# Mutating a nanobody against the endoribonuclease YoeB

The target is YoeB from Mobiluncus: MRACDVGEIIFEYSPEALKDLNTWKKQHAAKQLETIKIIQEEIVATWPETKGNYSSEDLKYELSGCVSRKIDTKNRFVYRINIEASSVYVLQCKGHYTER

The starting nanobody is: QVQLVESGGGLVQTGGSLRLSCAASGRTLDIGGMGWFRQAPGKEREFVSSIFWSGGPAFYANSVKGRFTISRDNAKNTVYLQMNSLKAEDTAVYYCAAQDISRINPYRPEYYDYWGQGTQVTVSS

Predicted starting complex, target first:
């Protein structure tokens, strides 16, 4: 049963993204963790949009199909969506991807 | 590493109200969302309501929309379930649950890693 039209959207993290996340958990990095929560909540709320009025950027080349959201000046939340599976795969939480 | 403690269950007449509370402690920065599930005798555990930890949308089962309201008090790491216009069908053990930031699905119990002990709600006619 659903409270809105949003389906059963799931988030899964790559091994690299989990390592990033776990580093922040150990450091009690509340600001970065809360920002990630807000980003994930926005992704669910606007499903399946990957562009909008929020800080998002489609990536190109070897990261084609991925979206970047700003966590802070140094760190980006990089993910891709699979609409058919209603899933979000998070590739990275720390660092800033530079497109080639 | 997260503990959840429910309170507020009890016996109430049809049409009455109850407010459930669930206090989270421990590594609460790990929590991405919290919710309520219920299980009546002989039935499977079912979704009731959930809410994102940082102010995102709230979700409700169709059977409780308009009667139940979920809310949170992040300063106390607590979520509440206000249950109004209670019916006999609402009789169940109510479980508070929390899900890790890295694994999110607001509706499915298998995506909730932390569970309370449950609190009995009994609605008598």
């Amino acid at each position: 049963m659903r409270a809105c039209d949003v389906g059963e959207i799931i988030f899964e993290y790559s091994p690299e993204a989990l390592k990033d996340l776990n580093t922040w958990k150990k450091q009690h990095a509340a600001k970065q963790l809360e920002t990630i929560k807000i980003i994930q909540e926005e992704i669910v709320a606007t499903w399946p949009e990957t562009k909008g009025n929020y800080s998002s950027e489609d990536l190109k080349y070897e990261l084609s199909g991925c979206v970047s959201r700003k966590i802070d000046t140094k760190n980006r939340f990089v993910y891709r969506i699979n609409i058919e599976a209603s899933s979000v795969y998070v590739l990275q939480c720390k660092g800033h991807y530079t497109e080639r | 590493q997260v503990q959840l403690v429910e309170s507020g269950g009890g016996l109430v007449q049809t049409g009455g109200s109850l407010r459930l509370s669930c206090a989270a402690s421990g590594r609460t920065l790990d929590i991405g969302g919290m919710g309520w599930f219920r299980q009546a005798p002989g039935k499977e555990r079912e979704f009731v309501s959930s809410i994102f930890w940082s102010g995102g949308p709230a979700f409700y089962a169709n059977s409780v929309k308009g009667r139940f309201t979920i809310s949170r008090d992040n300063a106390k790491n607590t979520v509440y379930l206000q249950m109004n216009s209670l019916k006999a069908e609402d009789t169940a053990v109510y479980y508070c649950a929390a899900q890790d930031i890295s694994r999110i699905n607001p509706y499915r119990p298998e995506y909730y890693d932390y569970w309370g002990q449950g609190t009995q709600v009994t609605v008598s006619s």

The site spans a target strand (I10, F11, Y13), the neighbouring loop residue E8 and a largely helical stretch from L18 to V44. The binder meets it with all three CDR loops. Numbering is sequential along each chain, not by an antibody scheme. All structures and binding outcomes here are computed, and none is measured. Each mutant is made from, and compared with, the best design so far.

## I104→L/N105→R

What do an isomer swap and a new positive charge do in CDR3? They are predicted to stabilize the complex. L104 keeps the backbone hydrogen bond and packing with target F11 and also reaches Q40. R105 still lies against target I10 and takes over the salt bridge to E8 from binder R108, while binder Y111 leaves I10. Either mutation could be responsible, and both carry forward.

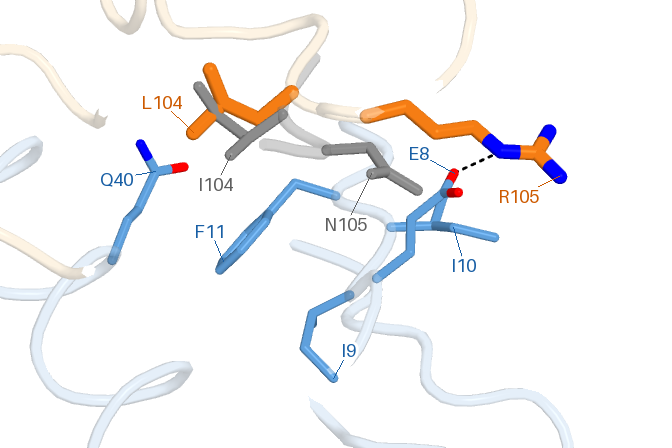
I104→L/N105→R near target E8, I10, F11 and Q40, with old side chains gray, new ones orange and target residues blue. Here and below, any dashes link polar atoms that lie close in one sampled model; the text follows the consensus of the predictions, so the two can differ.

## D30→A/I31→D/S102→T

What if CDR1's aspartate moves along one place while CDR3 gains a methyl group? The mutant is a far poorer predicted binder, with no reliable pose. Previously D30 lay against target K25, the I31 backbone bonded to K37, and S102 touched Y13. Removing an acid from beside a lysine may contribute.

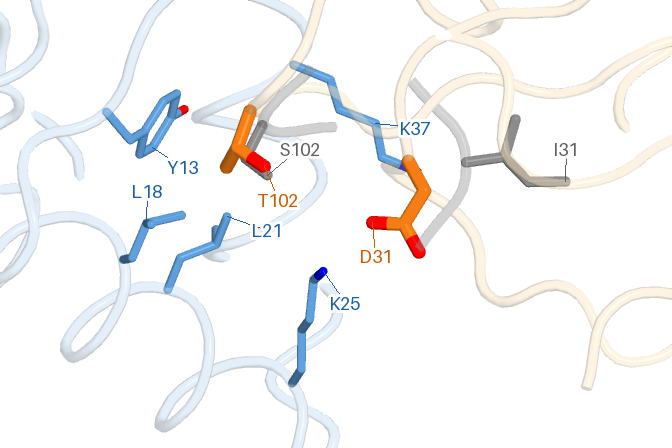
S102→T and I31→D laid onto the earlier pose, near target Y13, K25 and K37.

## S54→Y/L104→N

How does a ring in CDR2 fare alongside an amide in CDR3? The pair is predicted to destabilize the complex greatly. Y54 rests on target E34, K37 and I38 and keeps the backbone bond to E41, but loses serine's hydrogen bond to E34. N104 still touches target F11, without the backbone bond or the Q40 contact. The pose shifts, and binder R105 loses its salt bridge.

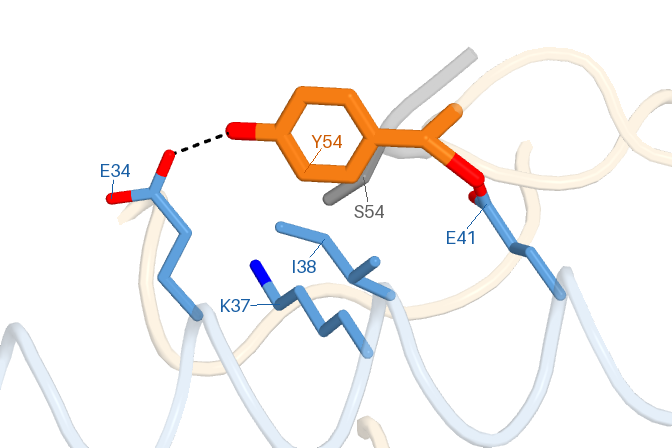
S54→Y beside target E34, K37, I38 and E41.

## F59→Y/I101→D/R105→A

Can CDR2 take a hydroxyl while CDR3 turns more acidic? These mutations are predicted to impair binding severely, and the binder cannot be placed with confidence. F59 touched target V6, and I101 nestled against L21, I36 and K37. Aspartate probably suits that greasy patch badly, and A105 cannot form a salt bridge with target E8.

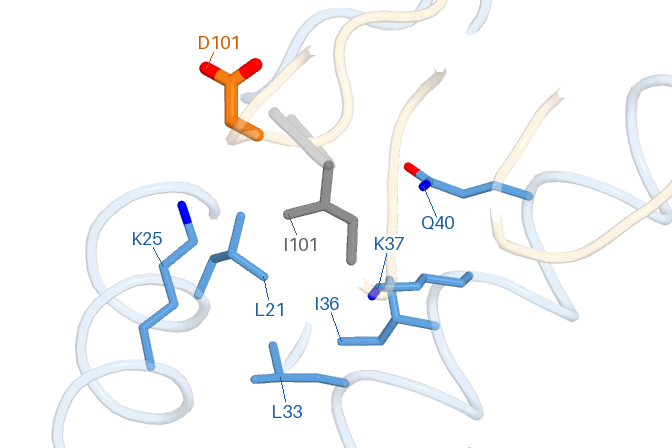
I101→D laid onto the earlier pose, near target L21, I36, K37 and Q40.

## R27→L/F52→I/S102→G

What comes of shrinking a side chain in every CDR? Predicted binding is much poorer, and the pose is uncertain. R27 only grazed the target, whereas F52 covered target E41 and V44, and S102 met Y13. Isoleucine lacks the ring's flat face and glycine loosens a loop, so either might matter.

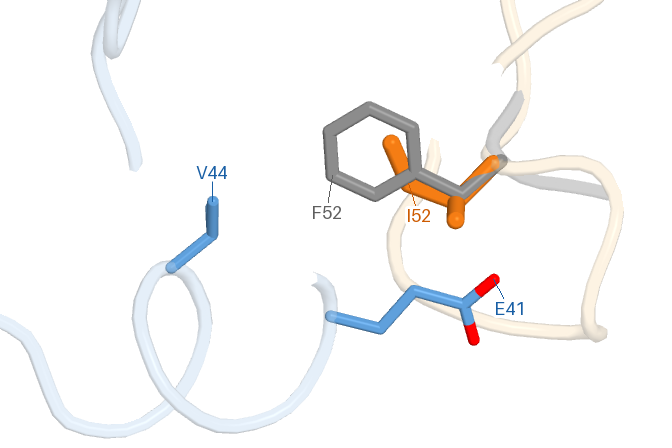
F52→I laid onto the earlier pose, beside target E41 and V44.

## S54→R/I101→W

Do larger residues suit CDR2 and CDR3? The complex is predicted to be strongly destabilized, with no dependable arrangement. Arginine might seem a natural partner for target E34 and E41, but it is much longer than the serine that bonded to them. Tryptophan may likewise overfill the space between target L21, I36 and K37.

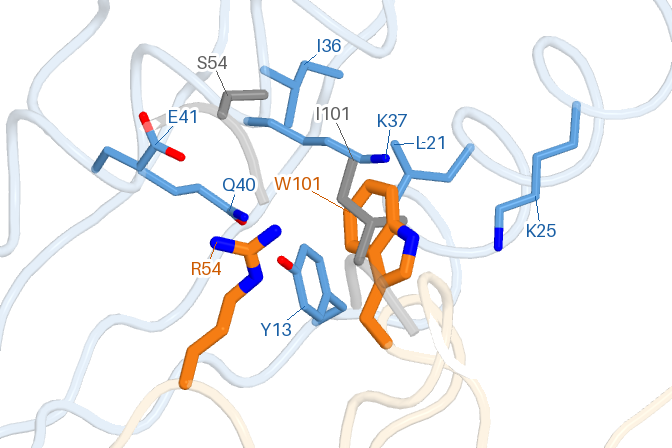
I101→W/S54→R near target L21, I36, K37 and E41.

## S54→N/S102→Y

What happens when two serines give way to other polar residues? This is a far poorer predicted binder, and its placement is unresolved. Both newcomers can form hydrogen bonds, but they may not reproduce the close fit of S54 with target E34 or of S102 with Y13.

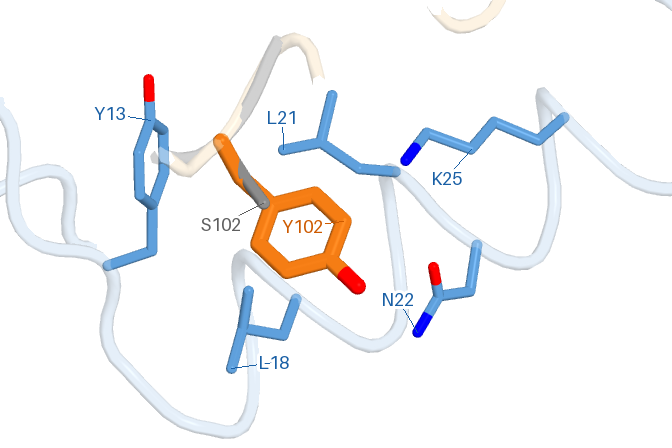
S102→Y near target Y13, L18, L21 and K25.

## L29→V/I101→A

And if two hydrophobic side chains are trimmed? That is predicted to impair binding greatly, leaving no trustworthy pose. L29 touched target A30. Alanine at 101 would cover little of target L21 and I36, so the loss may reflect an underfilled patch.

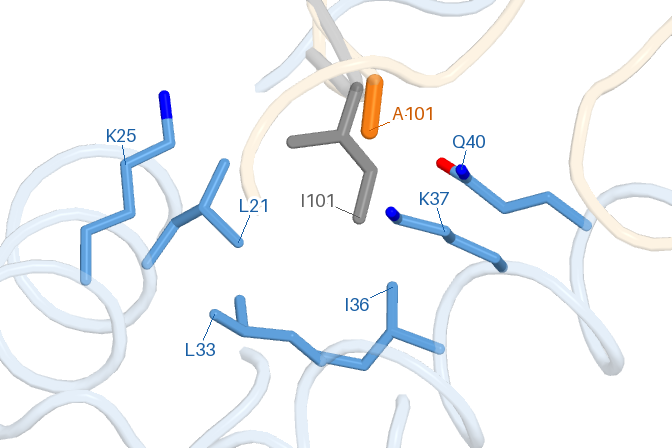
I101→A laid onto the earlier pose, near target L21, I36 and K37.

## R27→G/S54→F/S102→T

How do a glycine, a phenylalanine and a threonine fare across the three loops? Together they are predicted to destabilize the complex sharply, and no clear pose emerges. Phenylalanine cannot make serine's hydrogen bond to target E34. T102, at the position facing target Y13, again appears in a poorer mutant, though never alone.

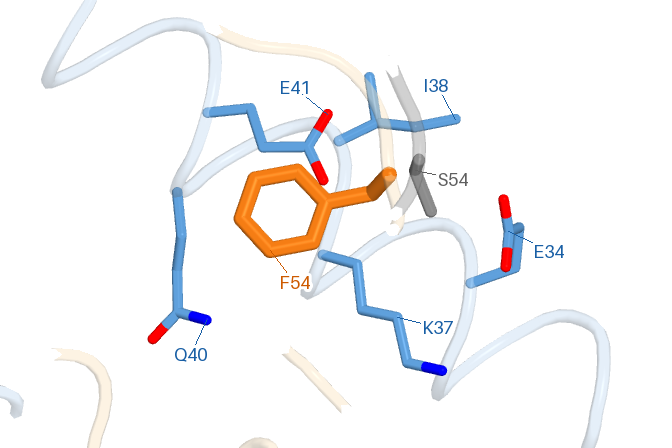
S54→F laid onto the earlier pose, near target E34, K37, I38 and E41.

## F59→D/S102→I

What if CDR2 gives up a hydrophobic residue and CDR3 gains one? The result is a poorer predicted binder. D59 loses phenylalanine's contact with target V6 and only brushes M1 and C4. I102 keeps target Y13 and reaches L21, which binder I101 no longer touches. In CDR2, W53 gains contacts with target E34, I38 and E41, but the hydrogen bonds from S54 to E34 and G56 to E41 disappear. The new contacts apparently do not repay the losses.

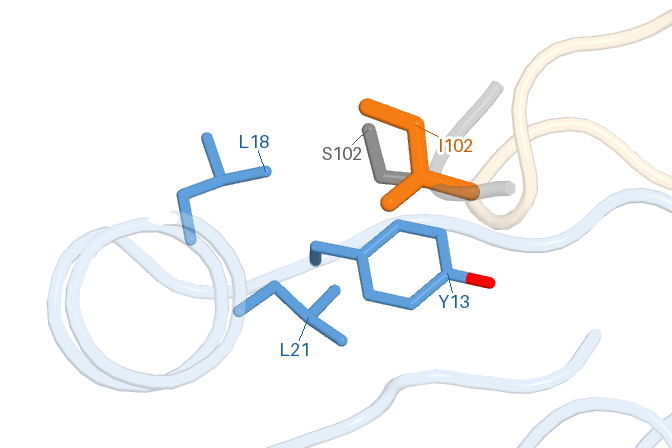
S102→I beside target Y13, L18 and L21.

## S54→F/P57→V/L104→N

Does a more hydrophobic CDR2 combine with a more polar CDR3? The combination is predicted to impair binding heavily, with the pose left in doubt. P57 merely skimmed target E41 and V44, though its rigidity may shape the loop. The other mutations remove the hydroxyl that bonded to target E34 and the leucine that lay on F11.

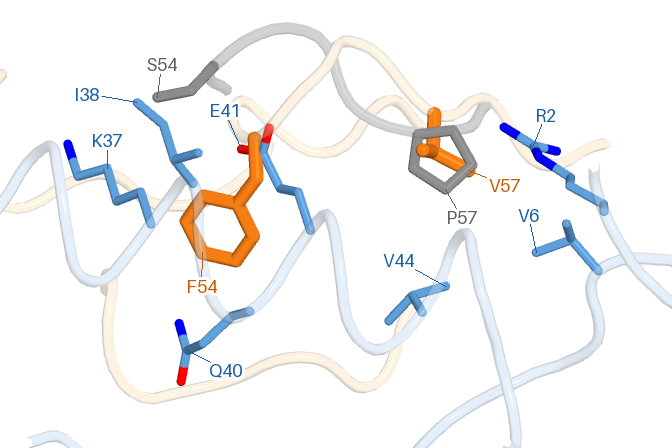
S54→F and P57→V laid onto the earlier pose, near target I38, E41 and V44.

## S54→V/P106→K/Y107→M

What about a modest valine in CDR2, with two substitutions late in CDR3? Predicted binding is again far poorer, without a settled pose. Valine is small but offers target E34 no hydroxyl. P106 and Y107 sat by target E8, and replacing the proline may unsettle that part of the loop.

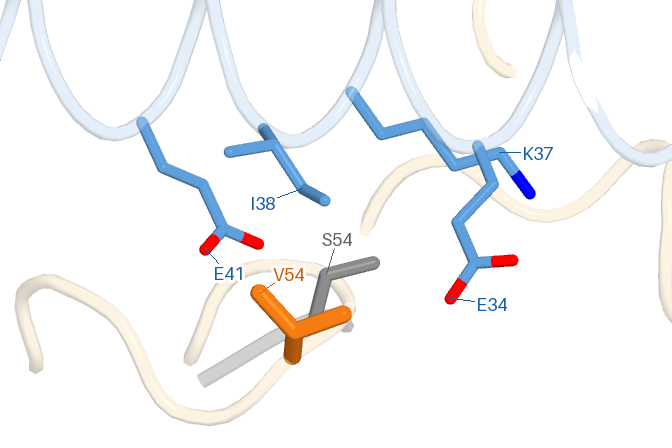
S54→V near target E34, K37, I38 and E41.

## R27→K/L29→Y/I31→V

How does CDR1 take three mutations at once? They are predicted to improve binding, and all carry forward. K27 makes no lasting contact, where arginine grazed target K25 and H28. Y29 still touches target A30, and both Y29 and V31 keep their backbone bonds to K37. Binder L104 even loses its backbone bond to F11, so the contacts do not explain the gain.

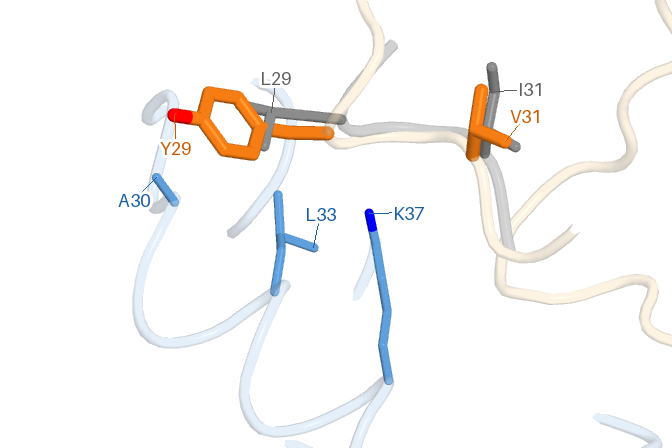
L29→Y and I31→V near target A30, L33 and K37.

## F52→W/D100→G

What follows from a larger ring in CDR2 and a glycine in CDR3? The complex is predicted to be greatly destabilized, and no convincing pose is found. Glycine cannot replace the salt bridge between D100 and target K25, and tryptophan may fit E41 and V44 less well than phenylalanine.

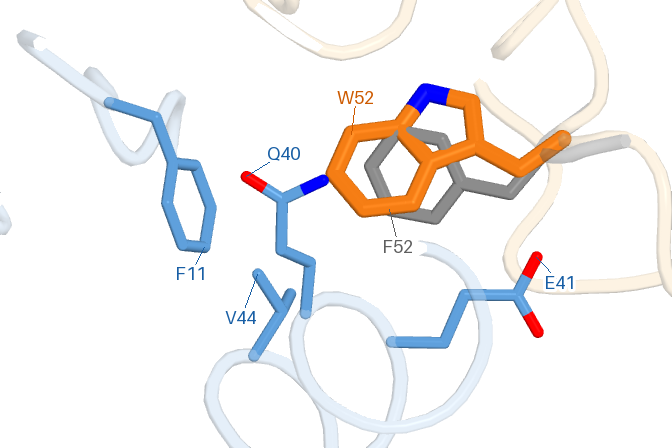
F52→W near target F11, Q40, E41 and V44.

## T28→D/D30→Y

What if CDR1's acid moves to 28 and a tyrosine takes its place? The mutant is a much poorer predicted binder. Y30 hydrogen-bonds to the backbone of target K25 and lies against K25 and L33, and binder L104 regains its bond to F11. However, D28 loses threonine's backbone bond to target K37, and binder P57 leaves A45. Those losses, or the missing charge beside K25, may outweigh the gains.

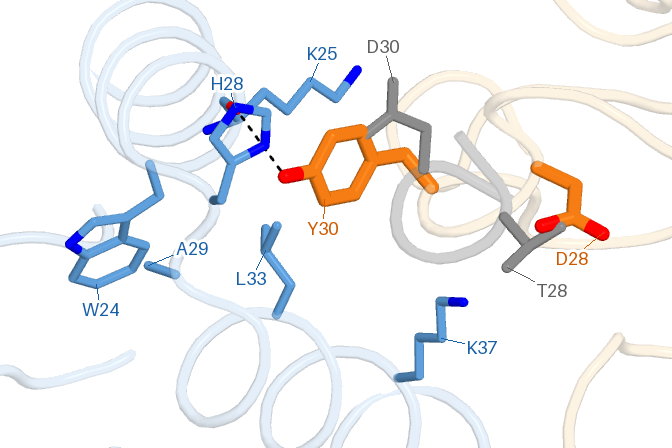
D30→Y/T28→D near target K25, H28, L33 and K37.

## P57→T/I101→E

Can a threonine in CDR2 and a glutamate in CDR3 be accommodated? They are predicted to impair binding severely, and the pose is unreliable. P57 rested on target A45. Despite the nearby target K37, glutamate would put a charge against L21 and I36. Acidic, smaller and larger replacements for I101 have all fared badly, each alongside other mutations.

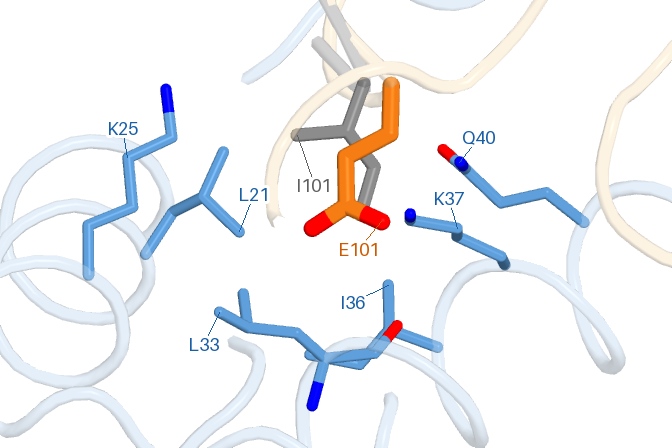
I101→E laid onto the earlier pose, near target L21, I36, K37 and Q40.

## Y29→L/G55→L

What does restoring leucine in CDR1 and adding one in CDR2 do? It is predicted to stabilize the complex, and both mutations carry forward. L29 keeps tyrosine's contacts and adds target H28. Whereas G55 scarcely reached target E41, L55 packs against I38 and E41 and bonds to E41 through its backbone. Binder I101 gains a backbone bond to Y13, while P57 leaves A45. Covering hydrophobic I38 plausibly helps, though L55 is not tested alone.

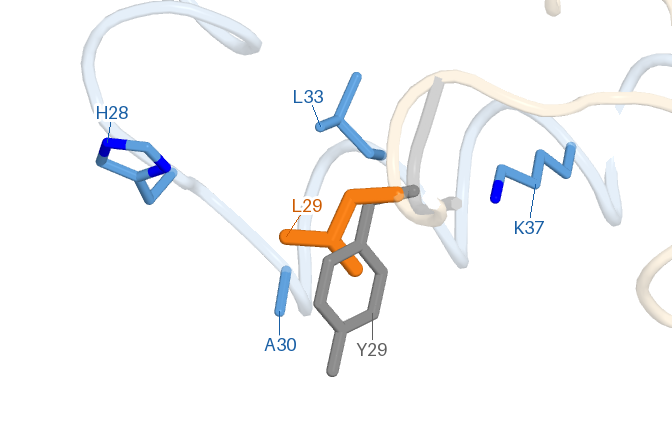
Y29→L near target H28, A30, L33 and K37.

## K27→R/L104→I

What if these two positions return to their starting residues? Predicted binding is essentially unchanged, and the best design so far stays. R27 hydrogen-bonds to target H28 and the K25 backbone, and I104 touches F11 instead of Q40. Binder F59 and P106 gain contacts around target V6 and G7, but I101 loses its bond to Y13 and R105 its packing on E8. The exchanges seem to balance.

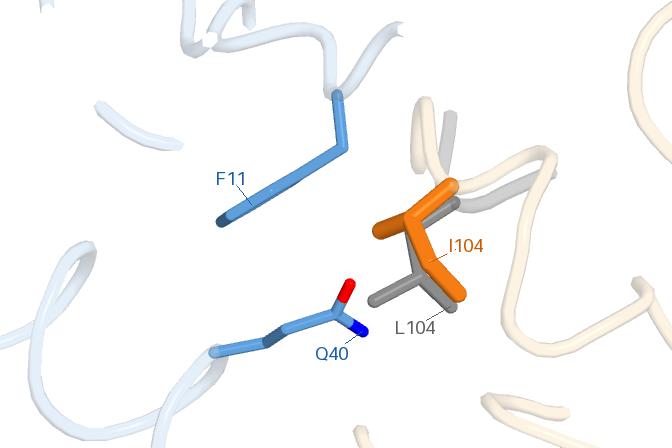
L104→I beside target F11 and Q40.

## The final design and what YoeB wants

The best design overall is the Y29→L/G55→L mutant: QVQLVESGGGLVQTGGSLRLSCAASGKTLDVGGMGWFRQAPGKEREFVSSIFWSLGPAFYANSVKGRFTISRDNAKNTVYLQMNSLKAEDTAVYYCAAQDISRLRPYRPEYYDYWGQGTQVTVSS

It differs from the start by R27→K/I31→V/G55→L/I104→L/N105→R and is a far better predicted binder, with a confidently modelled interface.

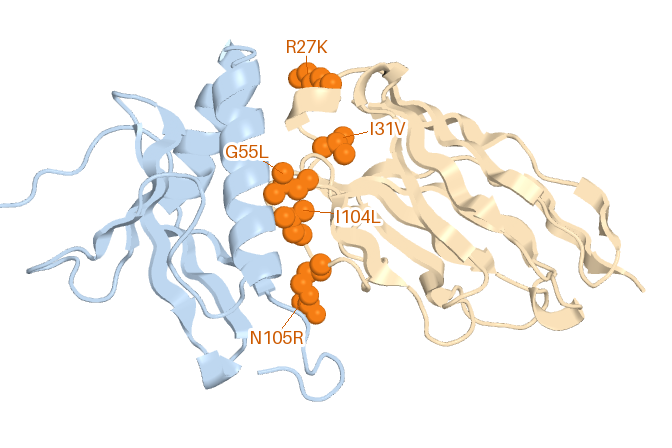
The final complex, with the target pale blue, the binder pale orange and side chains that differ from the start as orange spheres.

Because mutations always come in groups, preferences at single positions are inferences. The predictions favor a medium-sized hydrophobic residue, isoleucine, at binder 101 against target L21, I36 and K37. They favor phenylalanine at 52 over target E41 and V44, leucine at 55 against I38, and leucine or isoleucine at 104 near F11 and Q40. Charges complement the target, with binder D100 and D30 beside K25 and R105 beside E8. Backbone hydrogen bonds tie CDR1 to target K37 and CDR2 to E41, while positions 27, 29 and 31 allow some variation.

The predictions disfavor mutants that replace the small serines at 54 and 102, change the size or charge of I101, make 104 polar or remove the paired charges. Extra contacts appear to be of little value when they displace those already holding the loops in place.